Designing a minibinder for a bacterial ParE-like toxin domain

The target is a bacterial ParE-like toxin domain-containing protein.

Target sequence: MISHTTDRFRKALKELPDHIQHQAKVAFELWKKNPYHPSLRFKQIHSSKPIYSVRIGRGYRAIGVQEDEVMIWFWIGSHADYDKLITQI

Starting binder: EVEELERELTRLQRRAERAEARAPRGSRRERRLMIIAAFAATIDDWVDEEAETPEGRRLLRRMLRRLARALRRAEQ

Modelled complex:
């Protein structure tokens, strides 16, 4: 499965602490090799649509949508970033 | 206490998905409801990391309250 990111995702990632950016890189490299590794907590978060989350670290998640054989990561953030997103949608 | 939080998140997710199914296909409303449902499940996943402290439980309930508010707005 191929991994892509949106402009919004990349901008959000750059605003995170440096150690979280590193953890994200490690998590996505692991996801490419073994998406079912237990540390990733990779799982569908919608009962019917192909929307998934992956654990970046304590209190941080990334969210993607699968289209065909491509995962498109469109959100990454913490609890605090969640509050910002909810007000924008 | 934690089990009640998880039940509330499950109910909120189900309500959001039902409203999503009724929204016009391809609409902004459908997309908003889909995201709300996804975030209910994401908060539920955070319970394992945050619910052991009073601060974490307060955080999770605040997030749930804000998500429920967003759902009510999207249903109007």
């Amino acid at each position: 499965m191929i991994s892509h990111t949106t402009d919004r995702f990349r901008k959000a990632l750059k605003e995170l602490p440096d150690h979280i950016q590193h953890q994200a890189k490690v998590a996505f490299e692991l996801w490419k090799k073994n998406p079912y590794h237990p540390s990733l907590r990779f799982k569908q978060i919608h009962s019917s649509k192909p929307i998934y989350s992956v654990r970046i670290g304590r209190g941080y998640r990334a969210i993607g949508v699968q289209e065909d054989e491509v995962m498109i990561w469109f959100w990454i953030g913490s609890h605090a970033d969640y509050d910002k997103l909810i007000t924008q949608i | 206490e934690v089990e009640e939080l998880e039940r509330e998140l499950t109910r909120l997710q189900r309500r959001a998905e039902r409203a999503e199914a009724r929204a016009p296909r391809g609409s902004r409303r459908e997309r908003r409801l889909m995201i709300i449902a996804a975030f209910a499940a994401t908060i539920d996943d955070w319970v394992d990391e945050e619910a052991e402290t009073p601060e974490g439980r307060r955080l999770l309930r605040r997030m749930l309250r804000r998500l429920a508010r967003a759902l009510r707005r999207a249903e109007q």

Every structure and binding change described here is a computed prediction, not a measurement.

With the starting binder as the template, the best design so far, is F39H+D45E predicted to help or harm binding?

Result: It harms it severely. In the template, binder F39 rests against target I63, W75, Y82 and L85, while binder D45 forms salt bridges with target R41, K43 and R61. The variant has no reliable docked structure, so its contacts cannot show which substitution matters more.

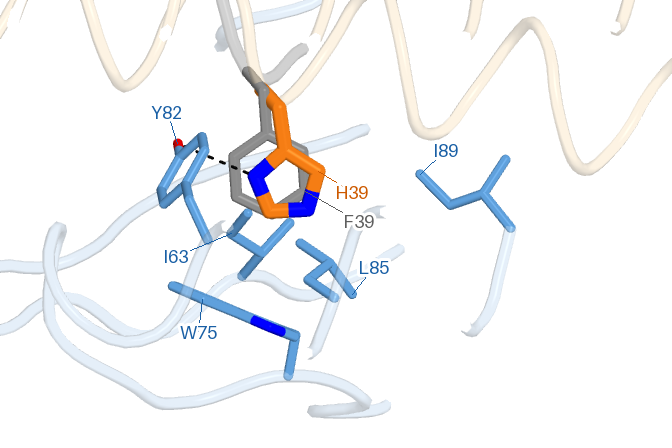
F39H near target I63, W75, Y82 and L85, with the old side chain in gray, the new one in orange and target residues in blue. Here and below, any dashes link polar atoms that lie close in one sampled model; a bond that most other predictions lack is treated as absent in the text.

Is A38E+F39M expected to be beneficial, detrimental or neutral?

Result: Strongly detrimental. On the binder's second helix, A38 touches target I45, and E38 reaches I51 as well, but putting a charge between isoleucines is probably costly. Binder M39 keeps target Y82 and L85 and adds I86, yet loses I63 and W75. Either substitution could be responsible.

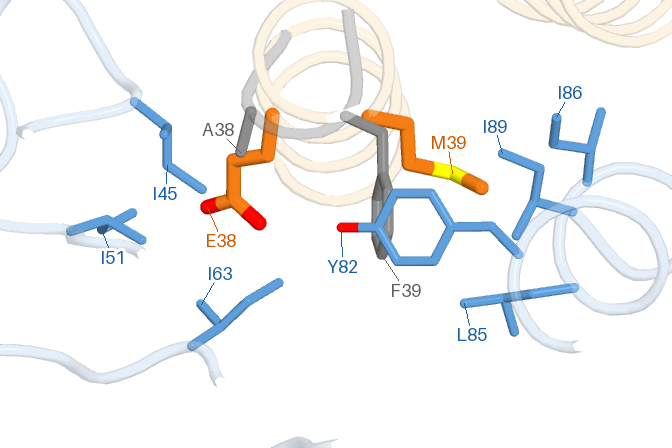
A38E+F39M among target I45, I51, I63, Y82 and L85.

If A38V+M63Q were the only difference from the template, would predicted binding remain the same?

Result: Yes, roughly, and the template stays. Binder V38 extends the contact with target I45 to I51 and I63. On the third helix, binder M63 lies against target H79 and Y82, whereas Q63 hydrogen bonds to the H79 backbone and D83. A gain at one site might be offsetting a loss at the other.

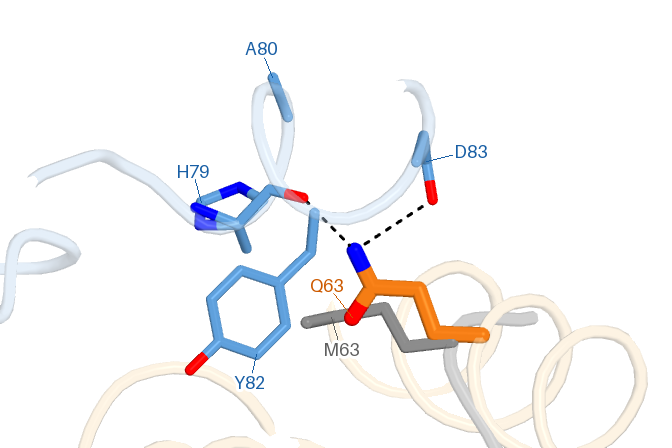
M63Q beside target H79, Y82 and D83.

Does E50L+R66M help or harm modelled binding?

Result: It does serious harm. Binder E50 normally touches target H79, and binder R66 pairs with target D83. Methionine cannot form that salt bridge, which may contribute, but the variant cannot be placed on the target with any certainty.

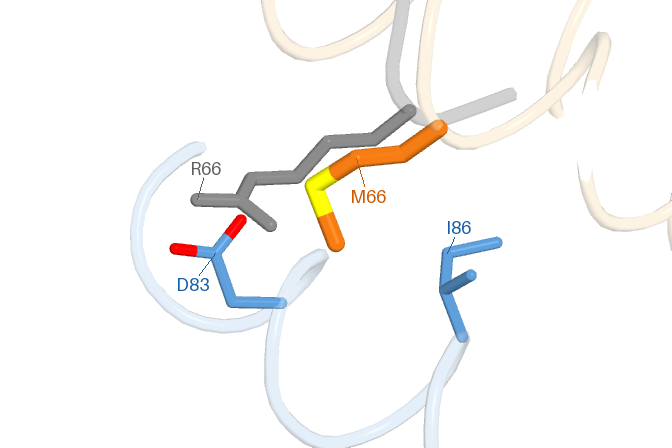
R66M near target D83 and I86.

Which label fits the prediction for D45Q+E52Q: beneficial, detrimental or neutral?

Result: Detrimental, by a wide margin. Binder Q45 hydrogen bonds to target S53 and R61 in place of the aspartate's salt bridges, and binder E49 also loses its pairing with R61. Binder E52, in a loop, only grazed target R58, and Q52 has no lasting contact. Removing negative charge from this basic patch is the likely problem.

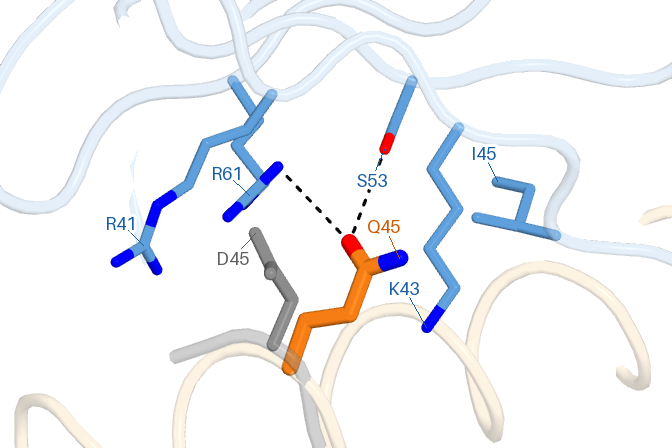
D45Q with target R41, K43, S53 and R61.

Would F39H+L59I leave predicted binding unchanged?

Result: No, it would decrease. Binder I59 touches target H79 just as leucine did. Binder H39 keeps target W75 and Y82 but loses I63 and L85, suggesting that a smaller, more polar ring suits this hydrophobic surface less well.

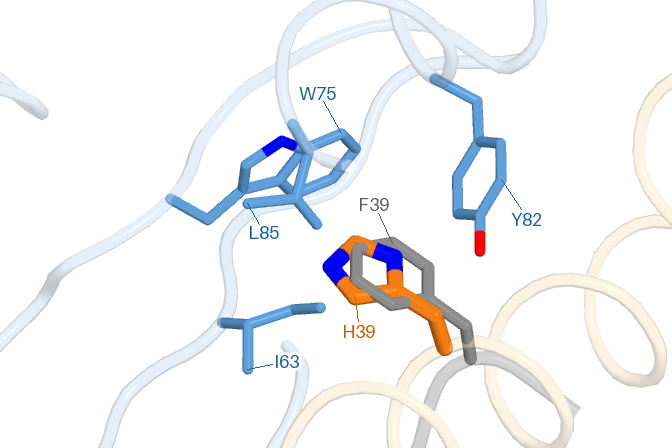
F39H facing target I63, W75, Y82 and L85.

In the model, does D45E+M63F help or harm binding?

Result: It harms it. Binder E45 preserves the aspartate's salt bridges, but nearby binder D48 loses its own to target R41, and T42 loses touch with target R61. Binder F63 meets target Y82 without methionine's H79 contact or the backbone hydrogen bond. The longer acid may disturb its neighbors, though the phenylalanine could equally be at fault.

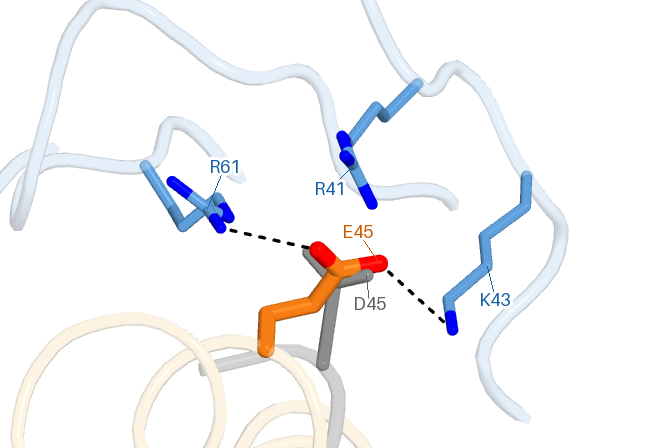
D45E beside target R41, K43 and R61.

Should we expect M34N+I35F to be beneficial, detrimental or neutral?

Result: Highly detrimental. In the template, binder M34 leans on target K49 and I51, and binder I35 on target I89. Asparagine offers less hydrophobic surface and phenylalanine needs more room, but these are only possible causes, since no dependable binding arrangement emerges.

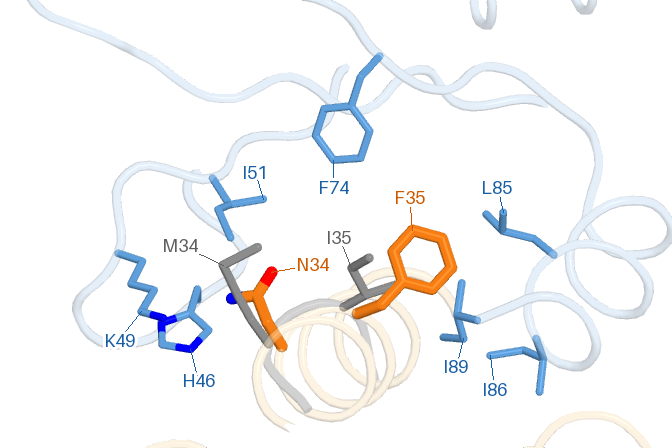
M34N+I35F near target K49, I51 and I89.

With only E50G+M63Q changed, would computed binding hold steady?

Result: No, it would fall. Binder G50 gives up the contact with target H79, while Q63 hydrogen bonds to target H79 and D83. Binder D45 and D48 both lose their salt bridges to target R41. M63Q was tolerated alongside A38V, so suspicion falls on the glycine, which can weaken a helix, though that comparison does not isolate it.

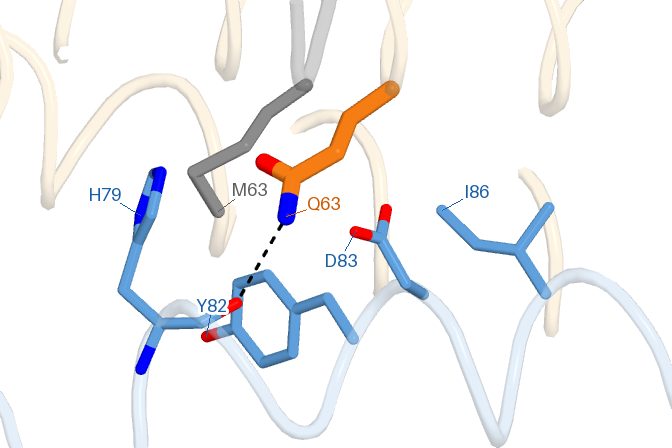
M63Q with target H79, Y82 and D83.

Is E17K+E50R likely to help or harm binding, according to the model?

Result: It harms it greatly, leaving no trustworthy complex to inspect. Binder E17, on the first helix, normally touches target H46 and hydrogen bonds to S47, and binder E50 meets target H79. Both substitutions turn an acid into a base, plausibly a poor match for a target face rich in arginine and lysine.

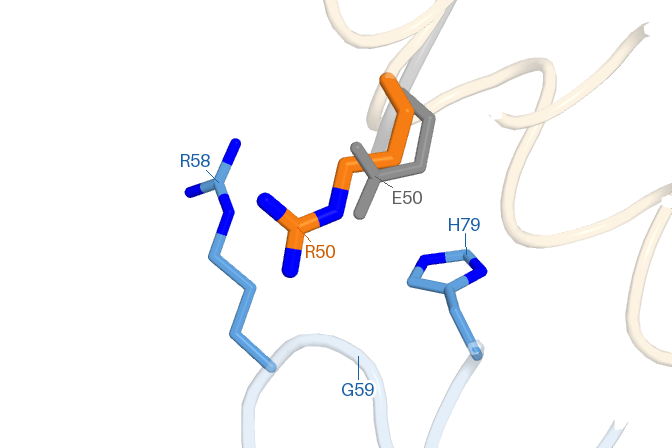
E50R near target R58, G59 and H79.

Is the predicted effect of Q13R+A38V beneficial, detrimental or neutral?

Result: Beneficial, and this variant becomes the template. Binder Q13 only brushed target I45, H46 and S47, and R13 only brushes S47. Binder V38 again reaches beyond target I45 to I51 and I63, and binder A70 now meets target I86. Better hydrophobic filling by valine is the most plausible explanation, although it was not tested alone.

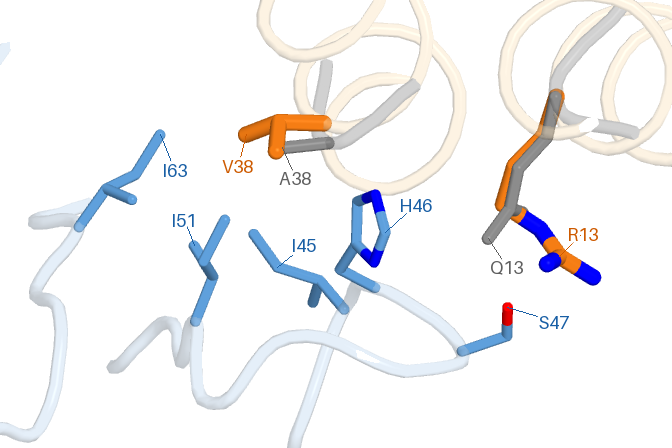
Q13R+A38V beside target I45, S47, I51 and I63.

If E20R+L67M were added to the new template, would predicted binding stay the same?

Result: No, it would drop sharply. Binder E20 hydrogen bonds to target H46 and pairs with K49, while binder L67 sits against target Y82 and I86. An arginine facing K49 would be expected to repel it, but the variant's placement is too uncertain to confirm this.

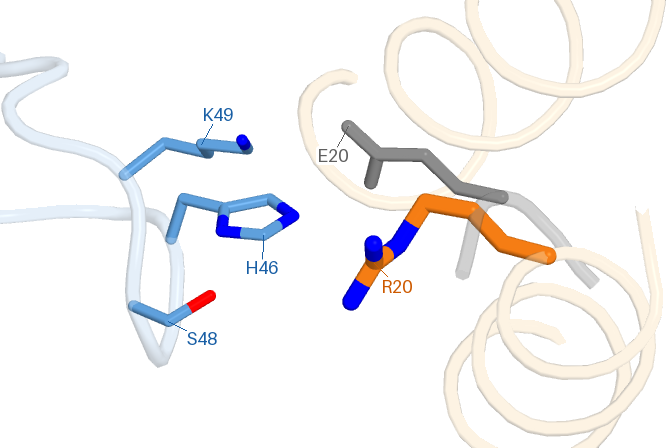
E20R near target H46, S48 and K49.

Does the model suggest that W46L+M63E helps or harms binding?

Result: Neither, really, so it is not carried forward. Binder L46 retains the tryptophan's contacts with target G59, R61 and H79 but loses S78 and Y82. Binder E63 leaves H79 and hydrogen bonds to Y82, at the price of sitting near the like-charged target D83. A new salt bridge from binder E52 to target R58 may help compensate.

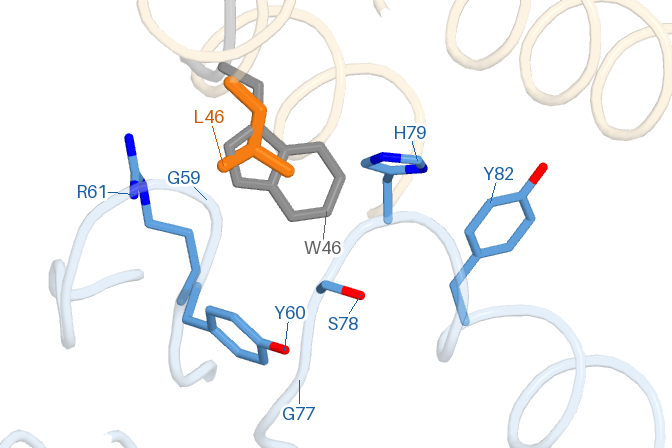
W46L with target G59, R61, S78, H79 and Y82.

Does L12I+R13Q come out as beneficial, detrimental or neutral in the prediction?

Result: Beneficial, making it the next template. Binder position 13 returns to glutamine, which now hydrogen bonds to the backbone of target I45, where arginine only skimmed S47. Neither leucine nor isoleucine at binder position 12 contacts the target consistently, so any contribution there is probably indirect. Evidently the earlier gain can be built on without R13.

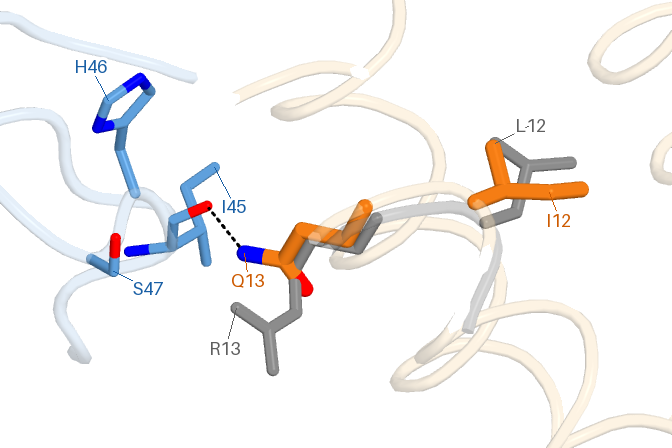
L12I+R13Q near target I45, H46 and S47.

Would expected binding be the same with V38I+D45Y?

Result: No, it would be much weaker. Compared with valine, binder I38 keeps target I45 and I51 but swaps I63 for H46. Binder Y45 lies against target R41 and R61 and hydrogen bonds to the R41 backbone, but cannot replace the salt bridges. Binder Q13's hydrogen bond also disappears. As with D45Q, the missing charge is a likely cause.

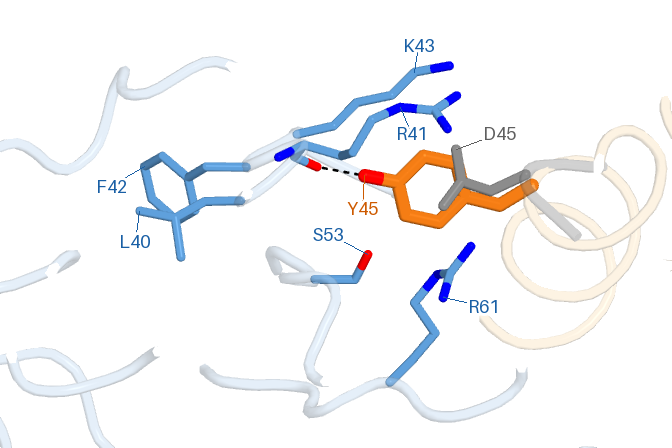
D45Y among target R41, K43 and R61.

Is E49L+R66E modelled as helping or harming binding?

Result: Harming it, and badly. Binder E49 forms salt bridges with target R55 and R61 and hydrogen bonds with R58 and G59, whereas L49 makes only glancing contact with R58 and R61. Binder E66 loses arginine's pairing with target D83 and scarcely reaches I86. Both substitutions remove a charge match, so both may contribute.

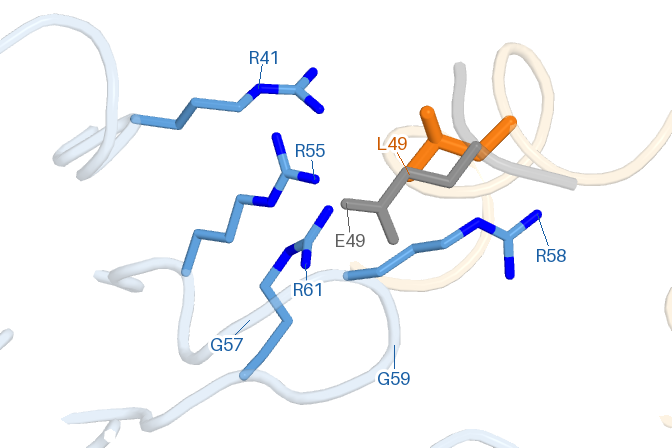
E49L near target R55, R58, G59 and R61.

Beneficial, detrimental or neutral: what is predicted for R28W+D48E?

Result: Very detrimental. Binder position 28 has no stable target contact before or after, and binder E48 keeps the aspartate's salt bridge to target R41. Binder Q13 loses its hydrogen bond to target I45, but the contacts do not really explain a drop this large.

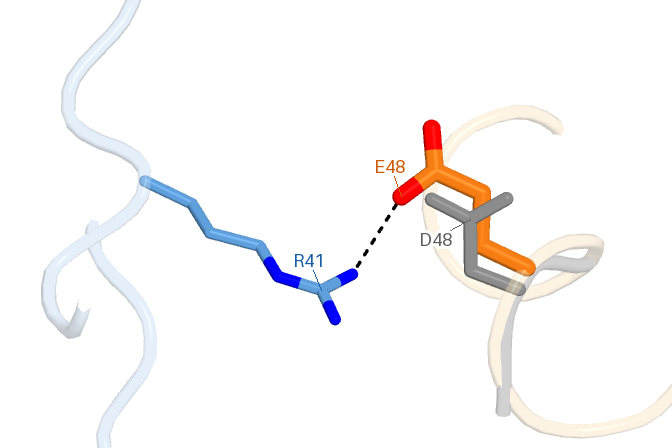
D48E beside target R41.

If T42V+D44S alone separated a variant from the template, would predicted binding remain the same?

Result: No, it would increase, and both substitutions are kept. Binder V42 preserves threonine's contact with target R61 and adds I63. Exchanging a hydroxyl for a methyl group plausibly suits that hydrophobic neighbor. Binder position 44 has no regular target contact as either aspartate or serine, though its share of the gain cannot be separated out.

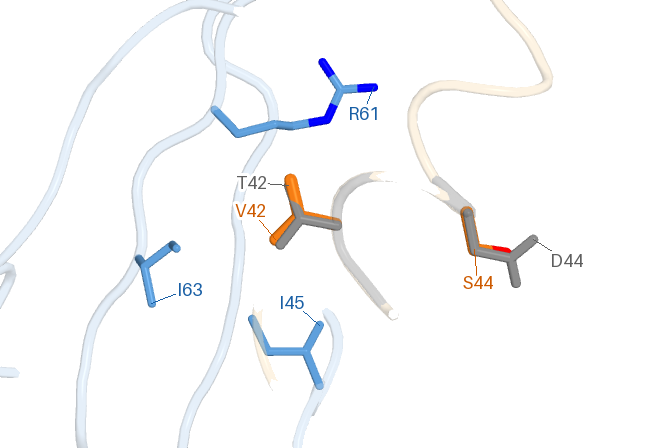
T42V+D44S with target I45, R61 and I63.

That variant is the best design overall. It differs from the start by L12I+A38V+T42V+D44S and is predicted to bind far better, with a confidently modelled interface.

Final binder: EVEELERELTRIQRRAERAEARAPRGSRRERRLMIIAVFAAVISDWVDEEAETPEGRRLLRRMLRRLARALRRAEQ

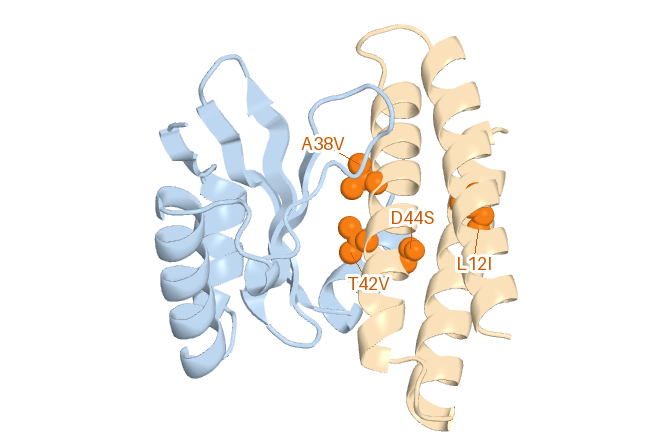
The final complex, with the target in pale blue, the binder in pale orange and side chains that differ from the start as orange spheres.

For this target, the predictions favor a binder whose second helix is hydrophobic at one end and acidic at the other. Binder V38 and V42 bring compact branched side chains to target I63, with V38 also covering I45 and I51, while F39 spans target I63, W75, Y82 and L85. Binder M34 and I35 extend this surface. Further along, binder D45, D48 and E49 face the basic patch of target R41, K43, R55 and R61. On the flanks, the favored design keeps binder E17 and E20 by the target's H46 to K49 loop, E50 by target H79 and R66 opposite target D83. Binder positions 46 and 63 appear more tolerant.

Since substitutions always came in pairs, single-position lessons remain inferences. The predictions argue against a charge at binder position 38, histidine or methionine at 39, and removing or reversing the charges that meet the target. Even lengthening D45 or D48 to glutamate appeared only in poorer variants. What they favor is keeping those charges as they are and filling the hydrophobic interface with small additions.